The target is a thioesterase domain-containing protein from Bacteroidota.

Target sequence: MQEKTTKIIEGIKAVIGKEEQLSPSPFMNWLKPVAVAAEYGSLTFEYKIREEMTNPMGHLHGGVIAGIIDDIMGATVYSLEKSSYFVTVNLSVDYFAPAVLGDVIHATTKVVKEGKTVINVGCELWLPAKKRLLAKASSNLMRLH

Starting minibinder sequence: MTEEEKRRKKGALLFMLAQFEAAFNAMGFSSEEIREKLREKAKEYFKELSDKDIDEVVDKILN

Predicted complex (target, then binder):
């Protein structure tokens, strides 16, 4: 019942529905995320699939899917306002269904385990218009010290 | 800019600077060095925000 929050989560809420630059990384800005929801331990970002994100078959590239997931997982950990820097040490992605040019997709994260040394984060990538699960992922982020 | 737009820009800046602060801290910079580096980054990415607005966001990150 208690709704934990952080200054960063409140900041993300302020940009819900608006395209704002959220990352200093050129690659992550290239993804053009739009915040849809934010709460402690869970972010949802929206992405519109562009031609340069597709493979030769016209499907959203698996590498772009992995990049989206890695980006929002990192953002999720930053939003917890940990005093330490965490780095991704693995990323496992299961791919279930394609998305195509023009699709609007949602990535939603969930912190599964918030440990002192390791934070485990899950992520699901959905095509909401068709109620289709595109991918499911898990990652461990490790405290750097 | 409108107050709504300013609020959005400050929210986005807060999230961006948190990422920089985490990296600079891991690199071993002092608090004073990090403050100045964050202000430089804020001016680089959010040129439309005033120094006052930037300092308010930097203070939220560091305080």
């Amino acid at each position: 019942m208690q709704e934990k929050t952080t200054k960063i989560i409140e900041g993300i809420k302020a940009v819900i529905g608006k395209e704002e630059q959220l990352s200093p990384s050129p690659f992550m800005n290239w993804l053009k995320p739009v915040a849809v929801a934010a709460e402690y331990g869970s972010l949802t970002f929206e992405y519109k699939i562009r031609e340069e994100m597709t493979n030769p078959m016209g499907h959203l590239h698996g590498g772009v899917i992995a990049g989206i997931i890695d980006d929002i997982m990192g953002a999720t950990v930053y939003s917890l306002e940990k005093s330490s820097y965490f780095v991704t040490v693995n990323l496992s992605v299961d791919y279930f269904a394609p998305a195509v040019l023009g699709d609007v997709i949602h990535a939603t994260t969930k912190v599964v385990k918030e440990g002192k040394t390791v934070i485990n984060v899950g992520c699901e990538l959905w095509l909401p218009a068709k109620k289709r699960l595109l991918a499911k992922a898990s990652s461990n982020l490790m405290r750097l010290h | 800019m409108t107050e709504e737009e300013k609020r959005r820009k400050k929210g986005a800046l807060l999230f961006m600077l948190a990422q920089f602060e985490a990296a600079f801290n891991a690199m071993g910079f002092s608090s004073e060095e990090i403050r100045e580096k964050l202000r430089e980054k804020a001016k680089e990415y959010f040129k439309e925000l005033s120094d006052k607005d930037i300092d308010e966001v930097v203070d939220k990150i560091l305080n």

All structures and binding effects here are computed rather than measured, and they could be mistaken.

## Candidate 1: R8K

Should we expect R8K to leave binding intact, or change it? Change it, for the worse, the prediction says. In the binder's first helix, R8 lies against target K18 and forms a salt bridge with target E20. Lysine keeps the charge, so arginine's reach or flat tip may matter, but the variant cannot be placed reliably. The starting design remains the incumbent.

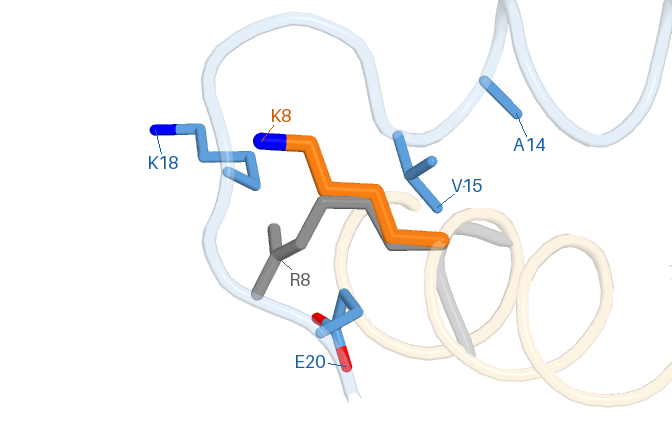
R8K laid onto the earlier pose, with the old side chain gray, the new one orange, and target A14, V15, K18 and E20 blue. In every panel, a dashed line is a polar contact in that particular model; the text counts only contacts that most of the models share.

## Candidate 2: A26Y

If the A26Y variant were made, would it lose grip on the target? No, its predicted grip tightens. Late in the first helix, A26 reaches only target Y85, whereas tyrosine also meets L144 and H145. The ring probably covers surface that a methyl group leaves open. A26Y is carried forward.

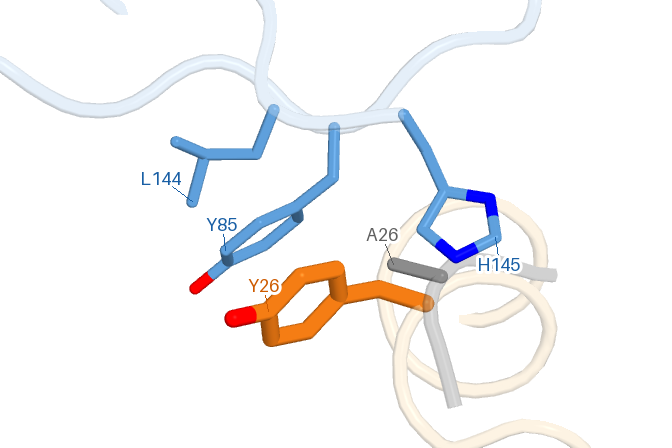
A26Y beside target Y85, L144 and H145.

## Candidate 3: F20Y

Is F20Y likely to hurt the interaction? Yes, it is predicted to. F20, in the first helix, rests against target P24, a nonpolar ring well suited to phenylalanine. The added hydroxyl may be hard to accommodate, though there is no dependable structure to check. F20 stays.

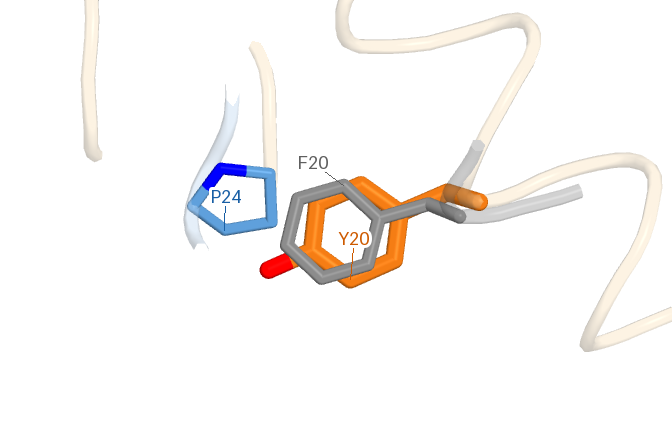
F20Y beside target P24.

## Candidate 4: Y45F

Should Y45F be avoided? Not necessarily; it is computed to be about neutral. From the second helix, Y45 touches target Q21 and P24, and phenylalanine keeps only the P24 contact. The hydroxyl and the Q21 contact therefore seem dispensable. With nothing gained, the incumbent keeps Y45.

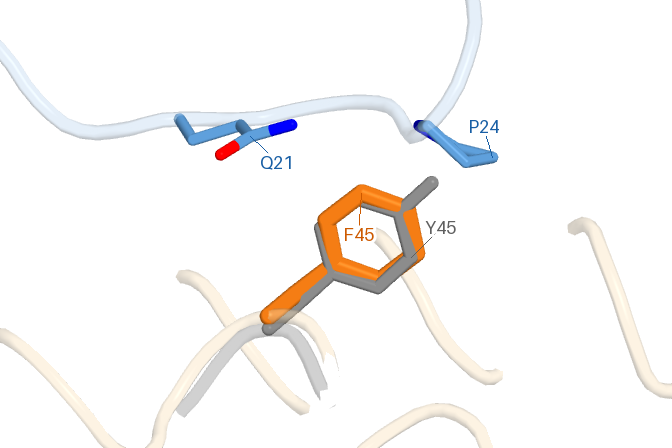
Y45F beside target Q21 and P24.

## Candidate 5: R8Y+Y26S+Y45Q

Relative to the incumbent, would R8Y+Y26S+Y45Q raise or lower binding? Lower it sharply, by prediction. The binder gives up the charge that pairs with target E20, the ring against target Y85, L144 and H145, and the ring against target Q21 and P24. Any of these could matter, and the new arrangement is uncertain. None of the substitutions is kept.

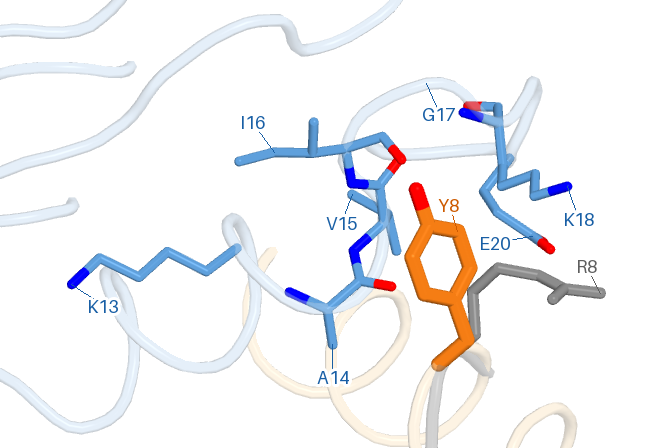
R8Y laid onto the earlier pose, near target residues including V15, K18 and E20.

## Candidate 6: A12F+F15R+M16N

Should we expect A12F+F15R+M16N to preserve binding, or change it? Change it, with a large predicted loss. In the first helix, A12 only grazes the target, F15 sits among target I8, I12, L22 and A75, and M16 lies along target Q21, L22 and S23. Crowding, a charge in a hydrophobic patch and a shortened polar side chain are all plausible causes, but no reliable structure separates them. The incumbent stands.

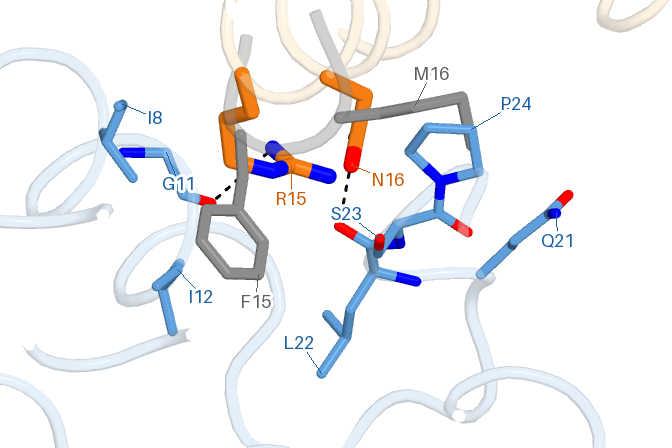
F15R and M16N near target residues including I8, I12, Q21 and L22.

## Candidate 7: M16I+Y45Q+K60E

Would the M16I+Y45Q+K60E variant lose grip? Yes, its modelled grip loosens greatly, and its placement is unclear. Binder M16 and Y45 both meet the target loop around Q21, while K60, in the third helix, touches target K7 and hydrogen-bonds to it through its own backbone. Glutamate might seem to suit that target lysine, but its effect cannot be separated from the others. The candidate is dropped.

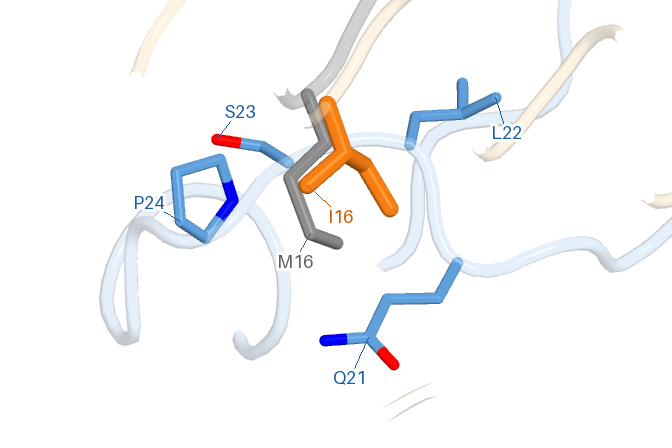
M16I beside target Q21, L22, S23 and P24.

## Candidate 8: Y45R

Is Y45R likely to harm the interaction? Yes, weaker binding is expected, so Y45 stays. A flexible, charged side chain replaces the ring against target Q21 and P24. Where arginine settles is uncertain, but since phenylalanine is tolerated, losing the ring is the likelier cost than losing the hydroxyl.

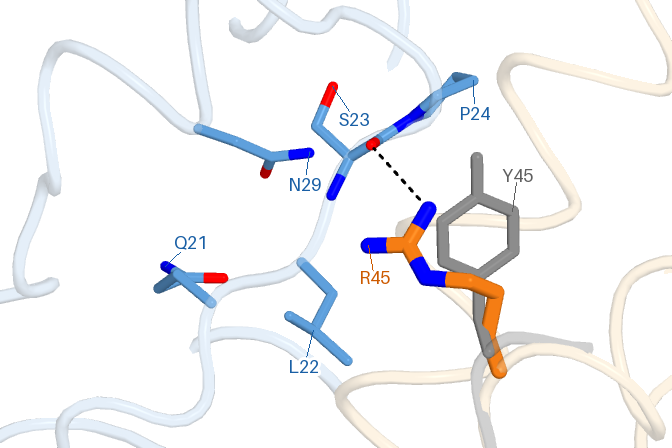
Y45R near target Q21, L22, S23, P24 and N29.

## Candidate 9: F46H

Should F46H be avoided? Not necessarily; predicted binding hardly moves. In this binder loop, either ring merely brushes target Q21, which may explain the indifference. Binder L14 picks up a contact with target I8, to no evident benefit. The incumbent keeps F46.

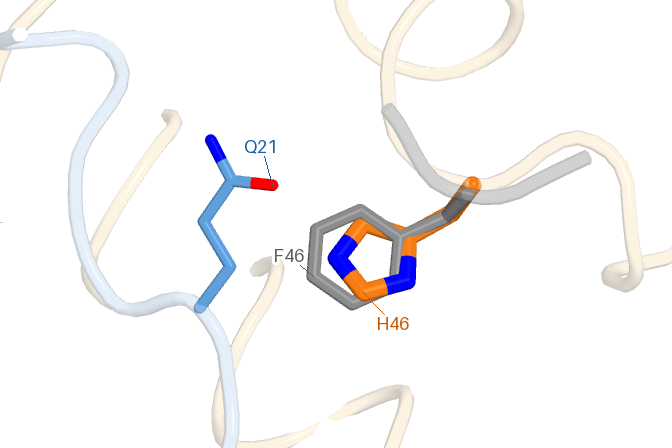
F46H beside target Q21.

## Candidate 10: Y45L

Would Y45L be expected to raise or lower binding relative to the incumbent? Lower it, most likely. Leucine is hydrophobic, but it lacks the flat ring that Y45 offers target Q21 and P24. Although the variant's contacts are unresolved, the result suggests that being nonpolar is not enough here. Y45 stays.

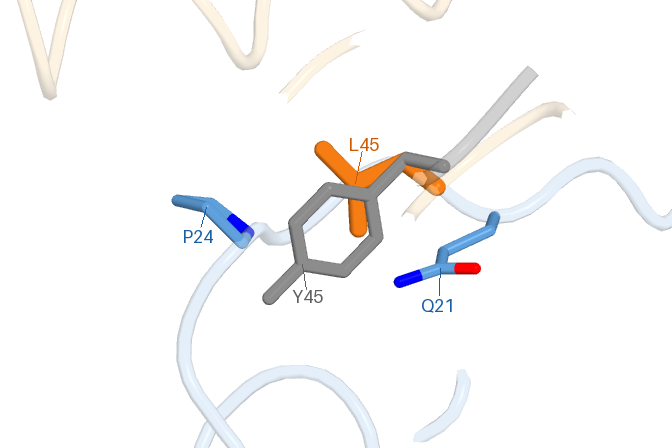
Y45L beside target Q21 and P24.

## Candidate 11: M16I

Should we expect M16I alone to leave binding intact? No, the computed change is for the worse. Methionine's unbranched chain follows target Q21, L22 and S23. Isoleucine is shorter and branches near the backbone, so it may fit this loop less well, though no trustworthy structure shows how. M16 stays.

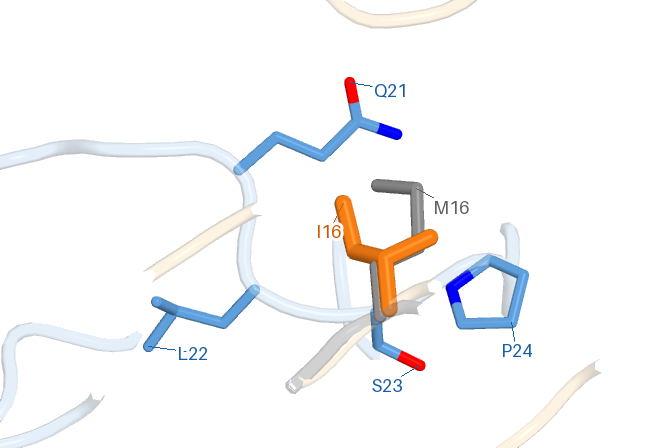
M16I beside target Q21, L22, S23 and P24.

## Candidate 12: I61K

If the I61K variant were made, would it lose grip? No, its predicted grip tightens greatly. I61, in the third helix, has no lasting contact with the target. K61 lies against target I8, plausibly using its hydrocarbon stem, and its backbone hydrogen-bonds to target K7.

Elsewhere, binder L14 gains target I8 and binder N25 hydrogen-bonds to the backbone of target S83, while binder Y45 leaves target Q21. Such scattered changes suggest that the whole binder seats better. I61K joins A26Y in the incumbent.

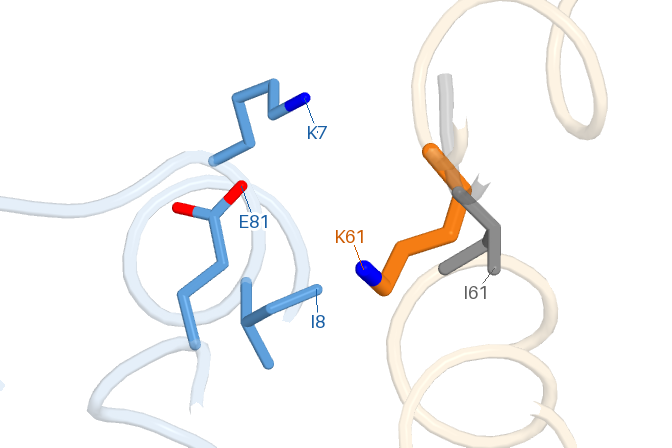
I61K near target K7, I8 and E81.

## Candidate 13: Y45N

Is Y45N likely to hurt the interaction? Yes, according to the prediction. Asparagine trades the ring's contact with target P24 for a hydrogen bond to target Q21, and binder Q19 now touches P24. These gains apparently fail to replace an aromatic ring, in keeping with the arginine and leucine results. Y45 stays.

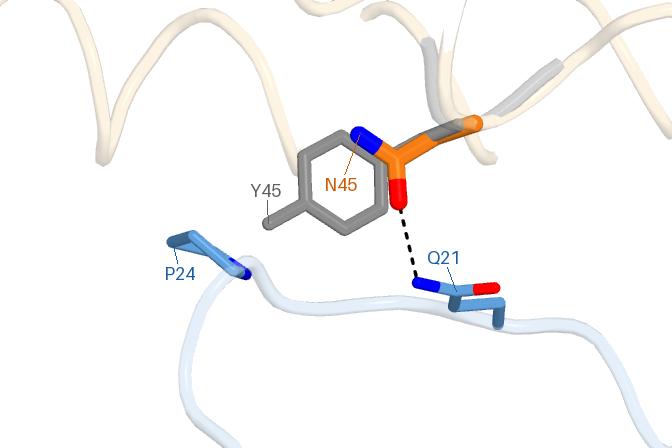
Y45N beside target Q21 and P24.

## Candidate 14: F20Y

Should F20Y be avoided now that the incumbent carries K61? Yes, predicted binding drops steeply. Both rings meet target P24, but the distant hydrogen bond from binder K61's backbone to target K7 disappears. The hydroxyl may nudge the binder out of position, though the local contacts do not explain so large a loss. F20 stays.

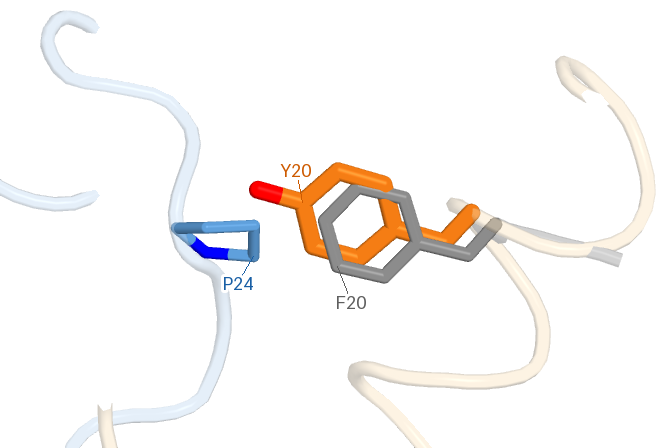
F20Y beside target P24.

## Candidate 15: A23M+E32A+K60L

Would A23M+E32A+K60L be expected to raise or lower binding relative to the incumbent? Raise it, most likely. In the first helix, M23 touches target Y85 as alanine does, perhaps covering more of the ring. Position 32, in the second helix, has no stable target contact either way. L60 retains lysine's packing and backbone hydrogen bond with target K7 while removing a like charge beside it.

Binder R8 also gains contact with target V15, and binder K9 with target E20. No single substitution can be credited, and all three are carried forward.

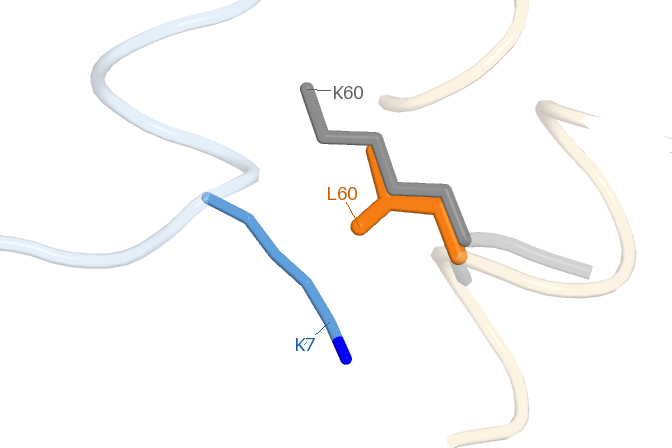
K60L beside target K7.

## Candidate 16: L60M

Should we expect L60M to leave binding intact, or change it? Leave it roughly intact, by prediction. M60 keeps the backbone hydrogen bond to target K7 but no longer nestles against it, and binder K61 loses its own bond to K7. Neither lost contact seems essential here. The incumbent keeps L60.

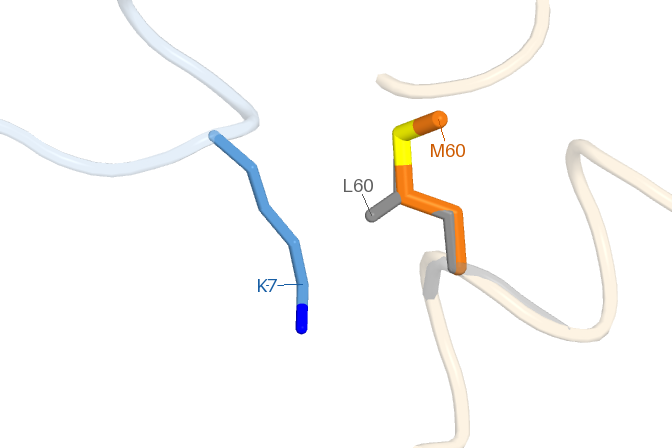
L60M beside target K7.

## Candidate 17: F15L

Would the F15L variant lose grip? No, its modelled grip stays about the same. Leucine still meets target I8, I12 and L22, losing only A75, while binder A22 gains target Y85. A smaller hydrophobic side chain apparently serves this patch adequately. The incumbent keeps F15.

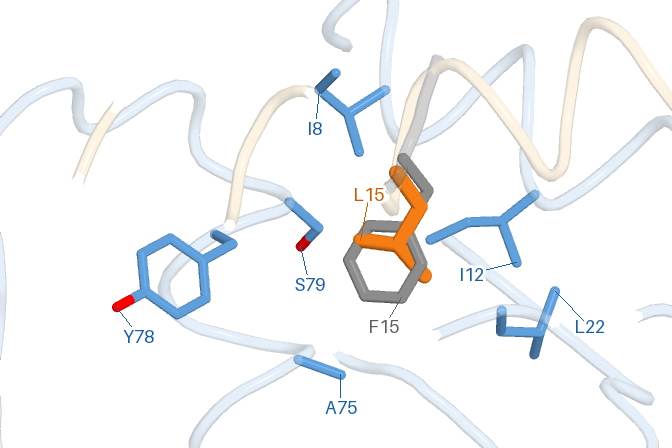
F15L among target I8, I12, L22, A75, Y78 and S79.

## Candidate 18: M16Y

Is M16Y likely to hurt the interaction? Yes, and the predicted loss is large. Tyrosine keeps methionine's contacts from target Q21 to P24 and adds hydrogen bonds to Q21 and the backbone of S23. Yet binder R8 loses target V15, and binder K61 loses its bond to target K7. That bond also vanishes harmlessly with L60M, so the contacts give no full explanation; the bulky ring may strain the overall fit. M16 stays.

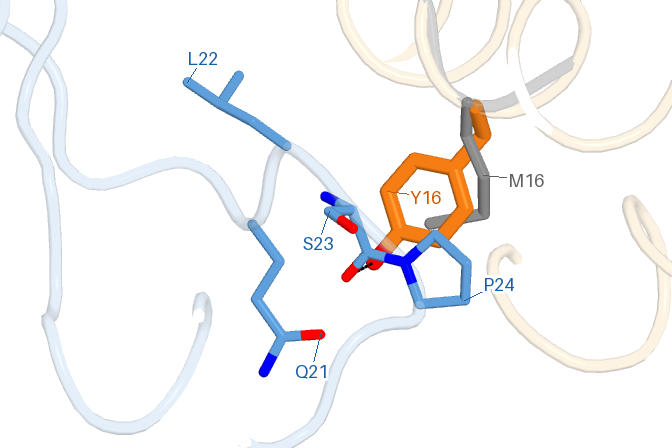
M16Y beside target Q21, L22, S23 and P24.

## What the target wants

The best design is candidate 15, which carries A23M+A26Y+E32A+K60L+I61K and is predicted to bind far better than the start.

Final sequence: MTEEEKRRKKGALLFMLAQFEAMFNYMGFSSAEIREKLREKAKEYFKELSDKDIDEVVDLKLN

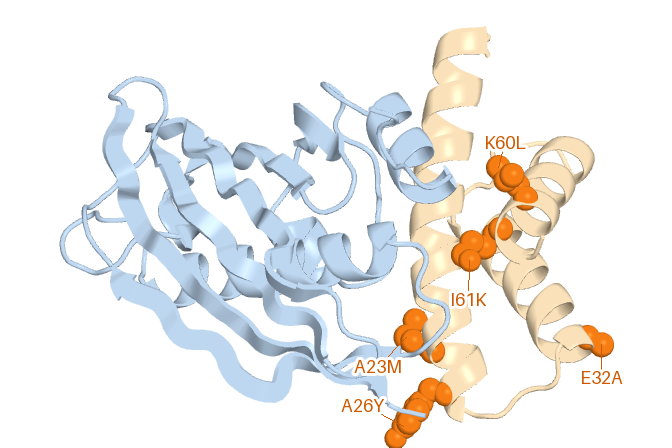
The final complex, with the target pale blue, the binder pale orange and the side chains that differ from the start as orange spheres.

The binder's first helix carries most of the modelled interface. The predictions favor arginine at 8 for target E20, phenylalanine or leucine at 15 for the hydrophobic patch around target I8, methionine at 16 along the target's Q21 to P24 loop, phenylalanine at 20 against target P24, and tyrosine at 26 over target Y85, L144 and H145. Binder Q19 and N25 hydrogen-bond to the target's backbone, though neither is tested by substitution.

Beyond that helix, the predictions favor an aromatic ring at binder position 45 and lysine at 61, with M23, A32 and L60 supported only as a group. They disfavor lysine at 8, isoleucine or tyrosine at 16, tyrosine at 20, and arginine, leucine or asparagine at 45. Along the target loop, a well-fitting shape appears to count for more than added hydrogen bonds.